Student: The target is ribosome-recycling factor from Citrifermentans bemidjiense.

Its sequence is: MVKDVISSMNVHMDKSIESLRKEYQKVRTGRASTSLLDDIKVDSYGTLSPLNQVATLAIPEARTITISPWDSKMIAPIEKAIMNSNLGLNPANDGKMIRLTLPPLTEERRKDIVKQLKRDAEDAKVALRNIRRDAIDQLKKLEKDKSISEDEQKRAEKEVQDFTNSHVAKVDEVLLHKEKEVMEV

The starting minibinder is: SAEELKERIYAITSIQMPIHDEIDAIDAAGDRSAGAKGRRRALQRQLDFYERQKRRLLELLLQ

Predicted complex (target, then binder):
Amino acid sequence: MVKDVISSMNVHMDKSIESLRKEYQKVRTGRASTSLLDDIKVDSYGTLSPLNQVATLAIPEARTITISPWDSKMIAPIEKAIMNSNLGLNPANDGKMIRLTLPPLTEERRKDIVKQLKRDAEDAKVALRNIRRDAIDQLKKLEKDKSISEDEQKRAEKEVQDFTNSHVAKVDEVLLHKEKEVMEV
Amino acid sequence: SAEELKERIYAITSIQMPIHDEIDAIDAAGDRSAGAKGRRRALQRQLDFYERQKRRLLELLLQ
């Protein structure tokens, strides 16, 4: 049935786009995230506490994390915990808050990331074209078996092409969005 | 408008599709002759031209 062919095609095409989105989520851009500090424990009067229990964490800019302790006496223990971590970050403080600045991606690394993003997008488009060809082949078989008319086949093939164009455009949008994210850092 | 930009992007994608199909067919056949390589390069230049046009439209859309 034409409806089942097109529905199955769209399910597979949607999965291809979701797979691309998941690959892009794995791409680290060097942007600040409070999750970078999740494993840091701070000595709070003899007890090790998670950083977020002794301070407010914020991200005022793309590569900056601010740590505002509830108690200014905690600045020194927090700095010590950060310096003892394997993050390789040098905290700076003004007596009331601690600022962590992440190093920017090098231009060379940024170009490498963009090249990989483009390769992943092309792989997704290849998958979309293969799914399209399989759907077209199924429609041709239905017409050859006389389950559908030649006119029904041609209308269905146009629909297949239209959905394919929509999914390819979505891949292009996902790529550009991620590429801009990488270039902004 | 955003709808106009999307329609133009779709149109370019539709033009690119048969070009992609021909390149995919050359690659699947494994034909490494000079004629096949020359044809593939010409098709790739056509794709690159359309890709540059589509890229400009996508940048306007996401502006």

All structures and outcomes here come from comparing computer predictions, not from measurements.

The first candidate changes binder Asp21 to Tyr and Leu62 to Ala. What happens?

Tutor: Asp21 forms salt bridges with target Arg132 and Arg133, and Leu62 rests against Leu176; residues numbered above 100 are always the target's. The pair is predicted to be very harmful, and the binder cannot be placed reliably. Lost charge pairing or lost packing could be responsible. The starting design remains the baseline.

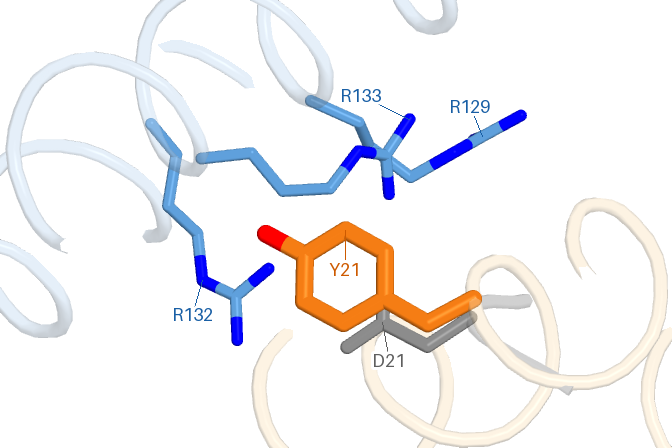
Asp21 to Tyr, overlaid on the baseline pose near Arg129, Arg132 and Arg133, with the old side chain gray, the new one orange and target residues blue. Only one of the repeated predictions is pictured each time, with dashes for its possible hydrogen bonds; the text counts only contacts that most of the models share.

Student: What about Ser14 to Gln with Asp21 to Gln?

Tutor: Ser14 hydrogen-bonds to Asn165, while Asp21 pairs with the arginines. This candidate ranks far lower, with no dependable placement. Glutamine is polar but neutral, so position 21 may need its charge, though Gln14 could also hurt.

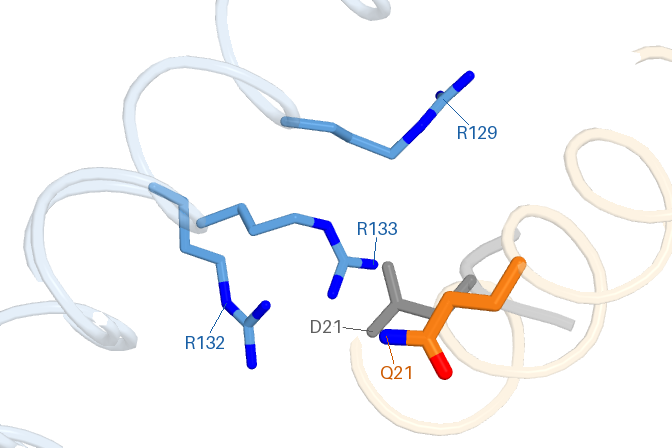
Asp21 to Gln beside target Arg129, Arg132 and Arg133.

Student: And Leu61 to Glu with Leu62 to Phe?

Tutor: On the second helix, Leu61 has no steady partner and Leu62 touches Leu176. The mutations are predicted to be harmless, but bring no gain and are not kept. Phe62 additionally reaches His177 and Lys180, while Glu61 approaches the like-charged Glu173, so the effects may cancel.

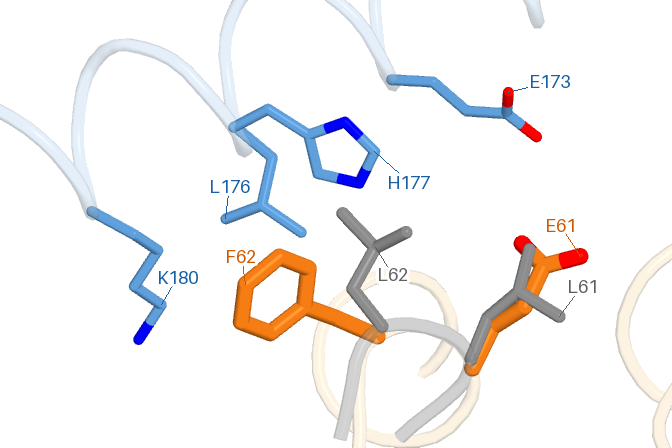
Leu61 to Glu and Leu62 to Phe with target Glu173, Leu176, His177 and Lys180.

Student: How about Thr13 to Ser and Arg55 to Leu?

Tutor: Thr13 lies against Asn165 and Val168. Arg55 touches Leu176 and pairs with Glu179, though it sits near positive Lys118. The candidate underperforms in silico. Ser13 retains only Asn165 and Leu55 only Leu176, suggesting that threonine's methyl group, the salt bridge or both are useful.

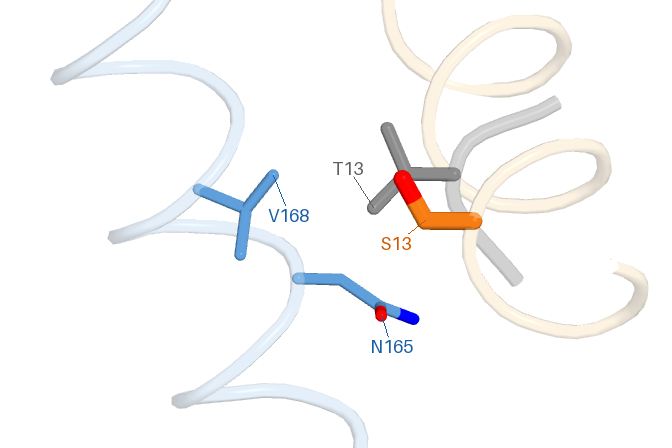
Thr13 to Ser beside target Asn165 and Val168.

Student: What do Tyr10 to Phe and Glu59 to Ala do?

Tutor: Tyr10 hydrogen-bonds to Ser166 and touches Ala169, and Glu59 leans on Leu176. The ranking is essentially unchanged, so the baseline stays. Phe10 sits against Asn165 and Ser166, while Ala59 only grazes Leu176. The tyrosine hydroxyl seems dispensable.

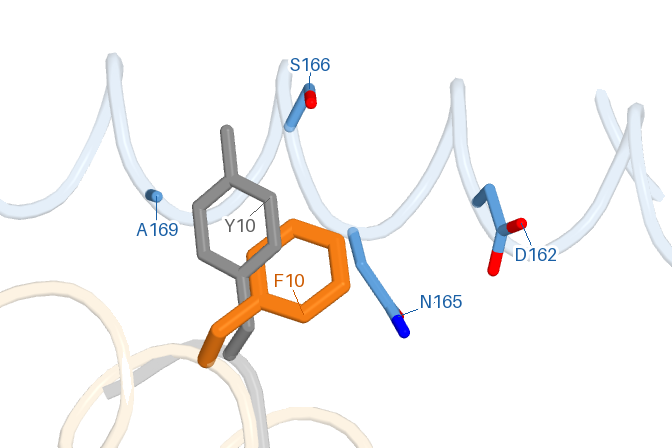
Tyr10 to Phe among target Asp162, Asn165, Ser166 and Ala169.

Student: And Ile9 to Val with Glu59 to Leu?

Tutor: Ile9 just brushes Ala169, and Glu59 contacts Leu176. This is computed to be neutral and is not carried forward. Val9 has no lasting contact, and Leu59 still meets Leu176. Position 59 apparently needs no charge.

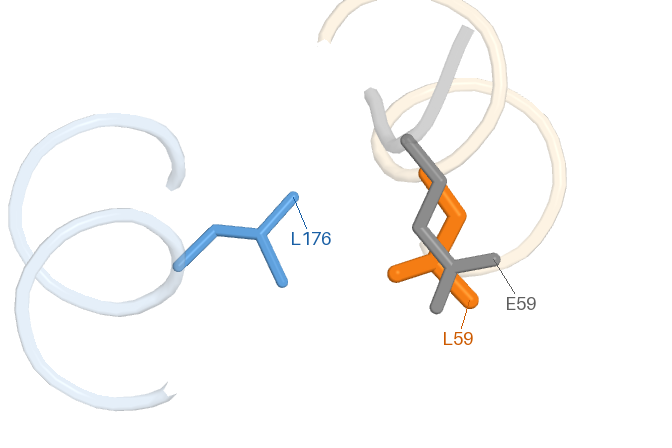
Glu59 to Leu next to target Leu176.

Student: What about Thr13 to Ser with Lys54 to His?

Tutor: Thr13 touches Asn165 and Val168, while Lys54 makes a salt bridge with Asp172 near Lys125. The result is a predicted loss, with an uncertain pose. Histidine is shorter and mostly neutral, so it probably pairs poorly with Asp172, but Ser13 may contribute too.

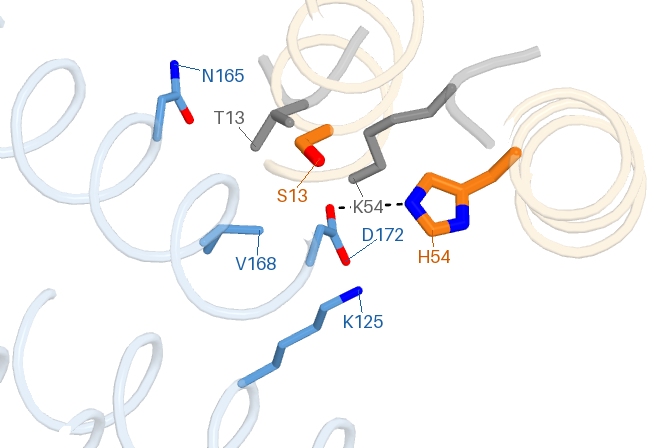
Lys54 to His and Thr13 to Ser with target Lys125, Asn165, Val168 and Asp172.

Student: How do Ser14 to Tyr and Met17 to Tyr fare?

Tutor: Ser14 bonds to Asn165, and Met17 lies along Arg129 and Arg132. The pair is computed to be strongly unfavorable, and no trustworthy arrangement emerges. The rings may be too bulky for this stretch of the first helix.

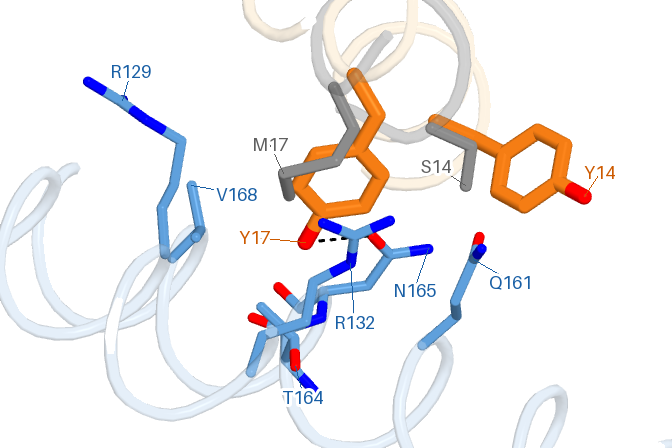
Ser14 to Tyr and Met17 to Tyr near target Arg129, Arg132 and Asn165.

Student: What about Lys6 to Arg and His20 to Trp?

Tutor: Lys6 has no steady contact, and His20 touches and hydrogen-bonds to Arg129. This candidate outperforms in silico and becomes the baseline. Arg6 forms a salt bridge with Glu173, while Trp20 gives up the hydrogen bond and spreads over Lys125, Arg129 and Val168. Lysine and arginine have long hydrocarbon stems that plausibly suit a broad ring, although either mutation could supply the gain.

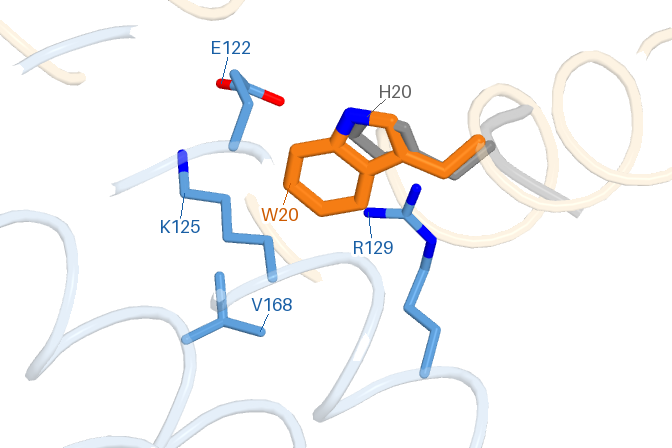
His20 to Trp with target Glu122, Lys125, Arg129 and Val168.

Student: From that baseline, what about Asp21 to Trp and Asp24 to Tyr?

Tutor: Asp21 pairs with Arg132 and Arg133, and Asp24 with Arg129 and Arg133. The predicted loss is large, and the binder's position becomes unclear. Rings here probably cannot replace the negative charges facing this arginine cluster.

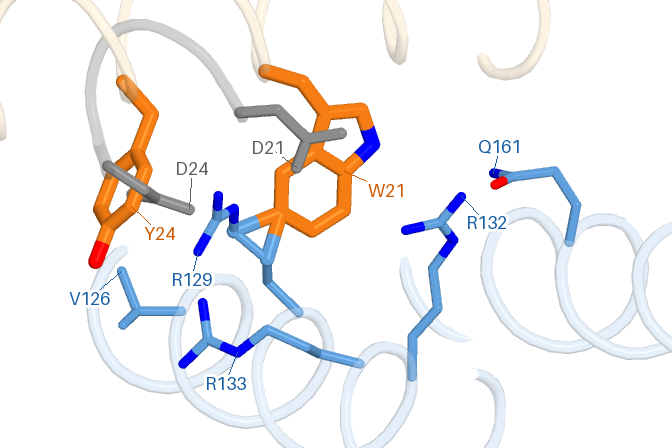
Asp21 to Trp and Asp24 to Tyr near target Arg129, Arg132 and Arg133.

Student: And Thr13 to Lys with Asp24 to Glu?

Tutor: Thr13 meets Asn165 and Val168, and Asp24 bridges to Arg129 and Arg133. The candidate ranks far lower and lacks a reliable pose. Lysine may bring an unwelcome charge beside Val168, or glutamate's extra length may misalign the salt bridges.

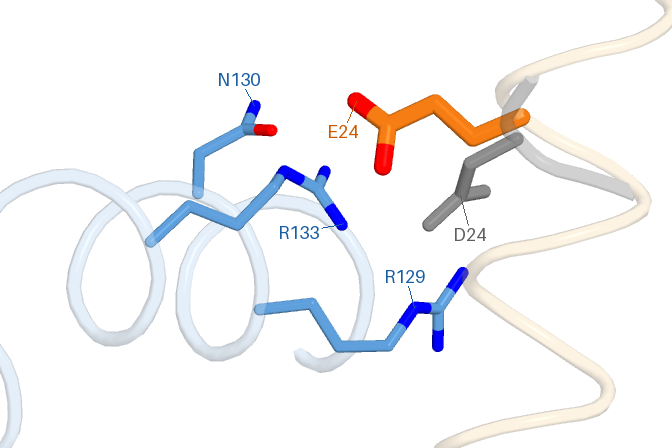
Asp24 to Glu, overlaid on the baseline pose, with target Arg129, Asn130 and Arg133.

Student: What if Asp24 to Glu comes with Met17 to Leu?

Tutor: Met17 rests on Arg129 and Arg132, next to Asp24's salt bridges. These are predicted to be very harmful. Leu17 touches Gln161 and Asn165 instead, Glu24 keeps only Arg133, and binder Tyr10 loses its packing against Ser166. Even conservative mutations seem able to spoil the fit around the arginines.

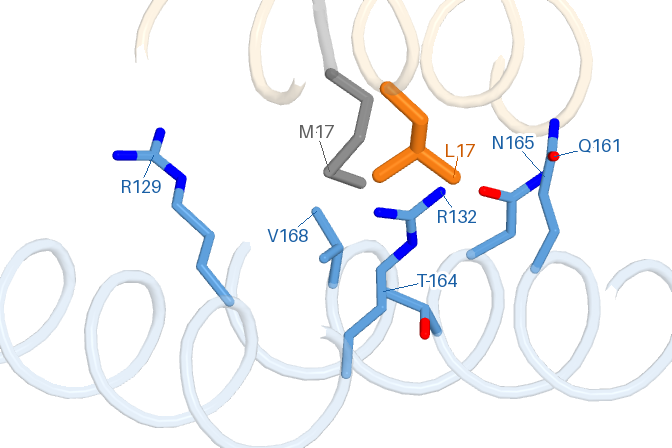
Met17 to Leu among target Arg129, Arg132, Gln161 and Asn165.

Student: How about Arg6 to Lys and Met17 to Val?

Tutor: Arg6 pairs with Glu173, and Met17 contacts Arg129 and Arg132. The candidate underperforms badly in silico, leaving its placement unresolved. Short, branched valine may fail to reach the arginines, though the reversion at position 6 clouds the comparison.

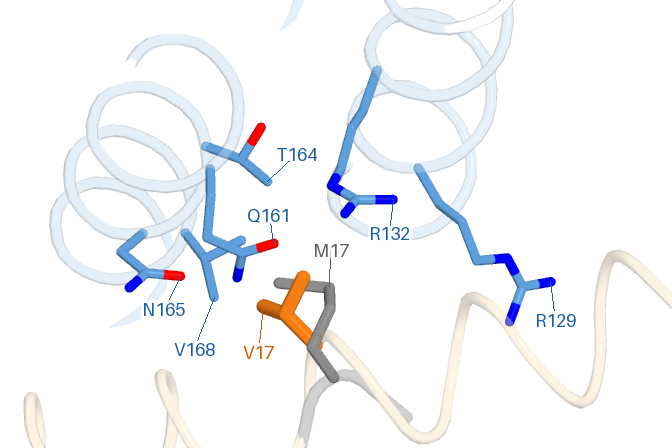
Met17 to Val near target Arg129, Arg132 and Asn165.

Student: And Met17 to Trp with Trp20 to Gln?

Tutor: Met17 lies on Arg129 and Arg132, while Trp20 covers Lys125, Arg129 and Val168. This is computed to be highly unfavorable. Trp17 keeps the arginines, adds Gln161, Thr164 and Val168, and hydrogen-bonds to Asn165. However, Gln20 touches only Arg129, and binder Asp21 loses its bridge to Arg133. New contacts at one position apparently do not repay the losses nearby.

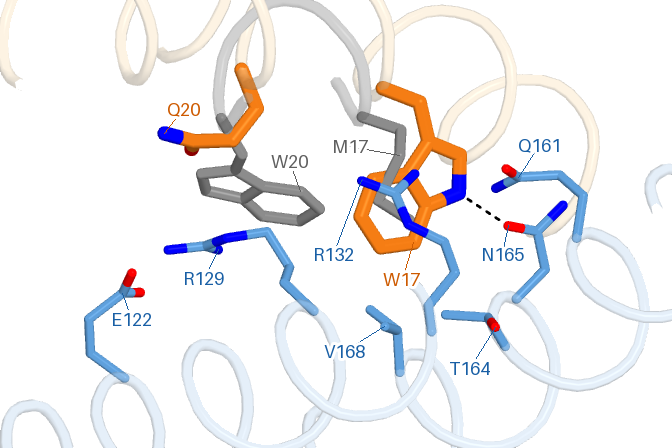
Met17 to Trp and Trp20 to Gln with target Arg129, Arg132, Gln161, Asn165 and Val168.

Student: What do Ser14 to Tyr and Lys54 to Glu do?

Tutor: Ser14 hydrogen-bonds to Asn165, and Lys54 pairs with Asp172. There is a large predicted loss, with no clear docking arrangement. Glu54 would probably repel Asp172, and Tyr14 may crowd Asn165.

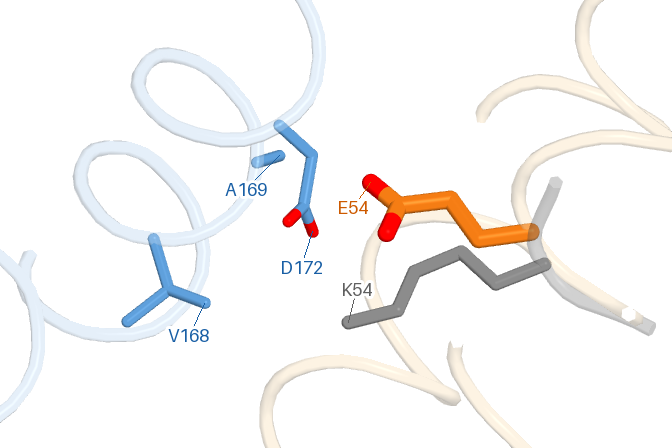
Lys54 to Glu, overlaid on the baseline pose, with target Val168, Ala169 and Asp172.

Student: What about Thr13 to Ile and Leu58 to Val?

Tutor: Thr13 touches Asn165 and Val168, and Leu58 sits against Asp172 and Glu173. This candidate ranks far higher and becomes the baseline. Ile13 keeps those neighbors and adds Ala169, Val58 likewise adds Leu176, and binder Leu61 now meets Glu173. A larger, nonpolar side chain likely suits the Val168 and Ala169 patch, while the smaller valine may let the second helix settle. Their contributions cannot be separated.

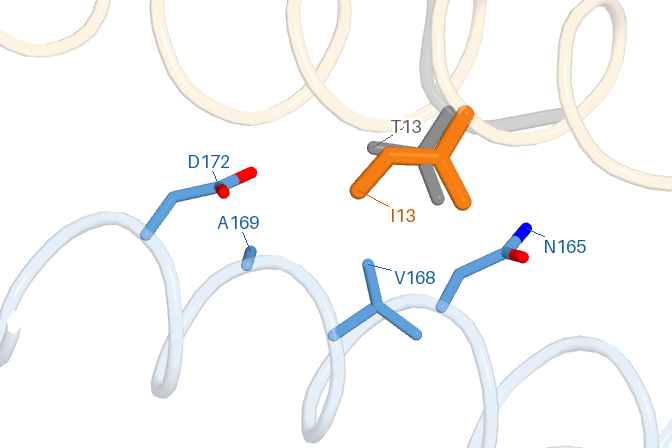
Thr13 to Ile with target Asn165, Val168, Ala169 and Asp172.

Student: Which design is best overall?

Tutor: The one carrying Lys6 to Arg, Thr13 to Ile, His20 to Trp and Leu58 to Val. It ranks far higher than the start, and its interface is confidently predicted.

Its sequence is: SAEELRERIYAIISIQMPIWDEIDAIDAAGDRSAGAKGRRRALQRQLDFYERQKRRLVELLLQ

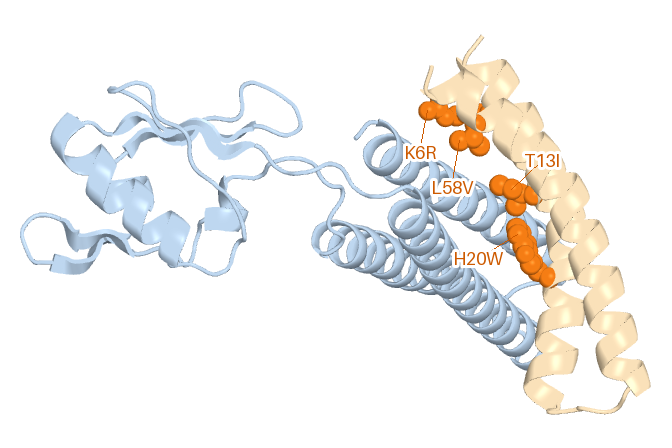
The final complex, with the target pale blue, the binder pale orange and side chains that differ from the start as orange spheres.

Student: So what does this target want from a binder?

Tutor: Mutations come in pairs here, so individual preferences are inferences. On the first helix, the predictions favor short acidic residues at 21 and 24 facing target Arg129, Arg132 and Arg133, with flexible Met17 and broad, aromatic Trp20 alongside. They also favor small, polar Ser14 at Asn165 and hydrophobic Ile13 over Val168 and Ala169. Arg6 is less certain, since its salt bridge is not among the final contacts.

On the second helix, they favor positive Lys54 and Arg55 opposite Asp172 and Glu179, and compact, nonpolar Val58 near Leu176. Glu51 pairs with Lys125 but is untested, while positions 9, 10, 59, 61 and 62 tolerate some change.

The predictions argue against neutralizing or lengthening the aspartates, replacing Met17, enlarging Ser14, putting serine or lysine at 13, or removing the positive charge at 54.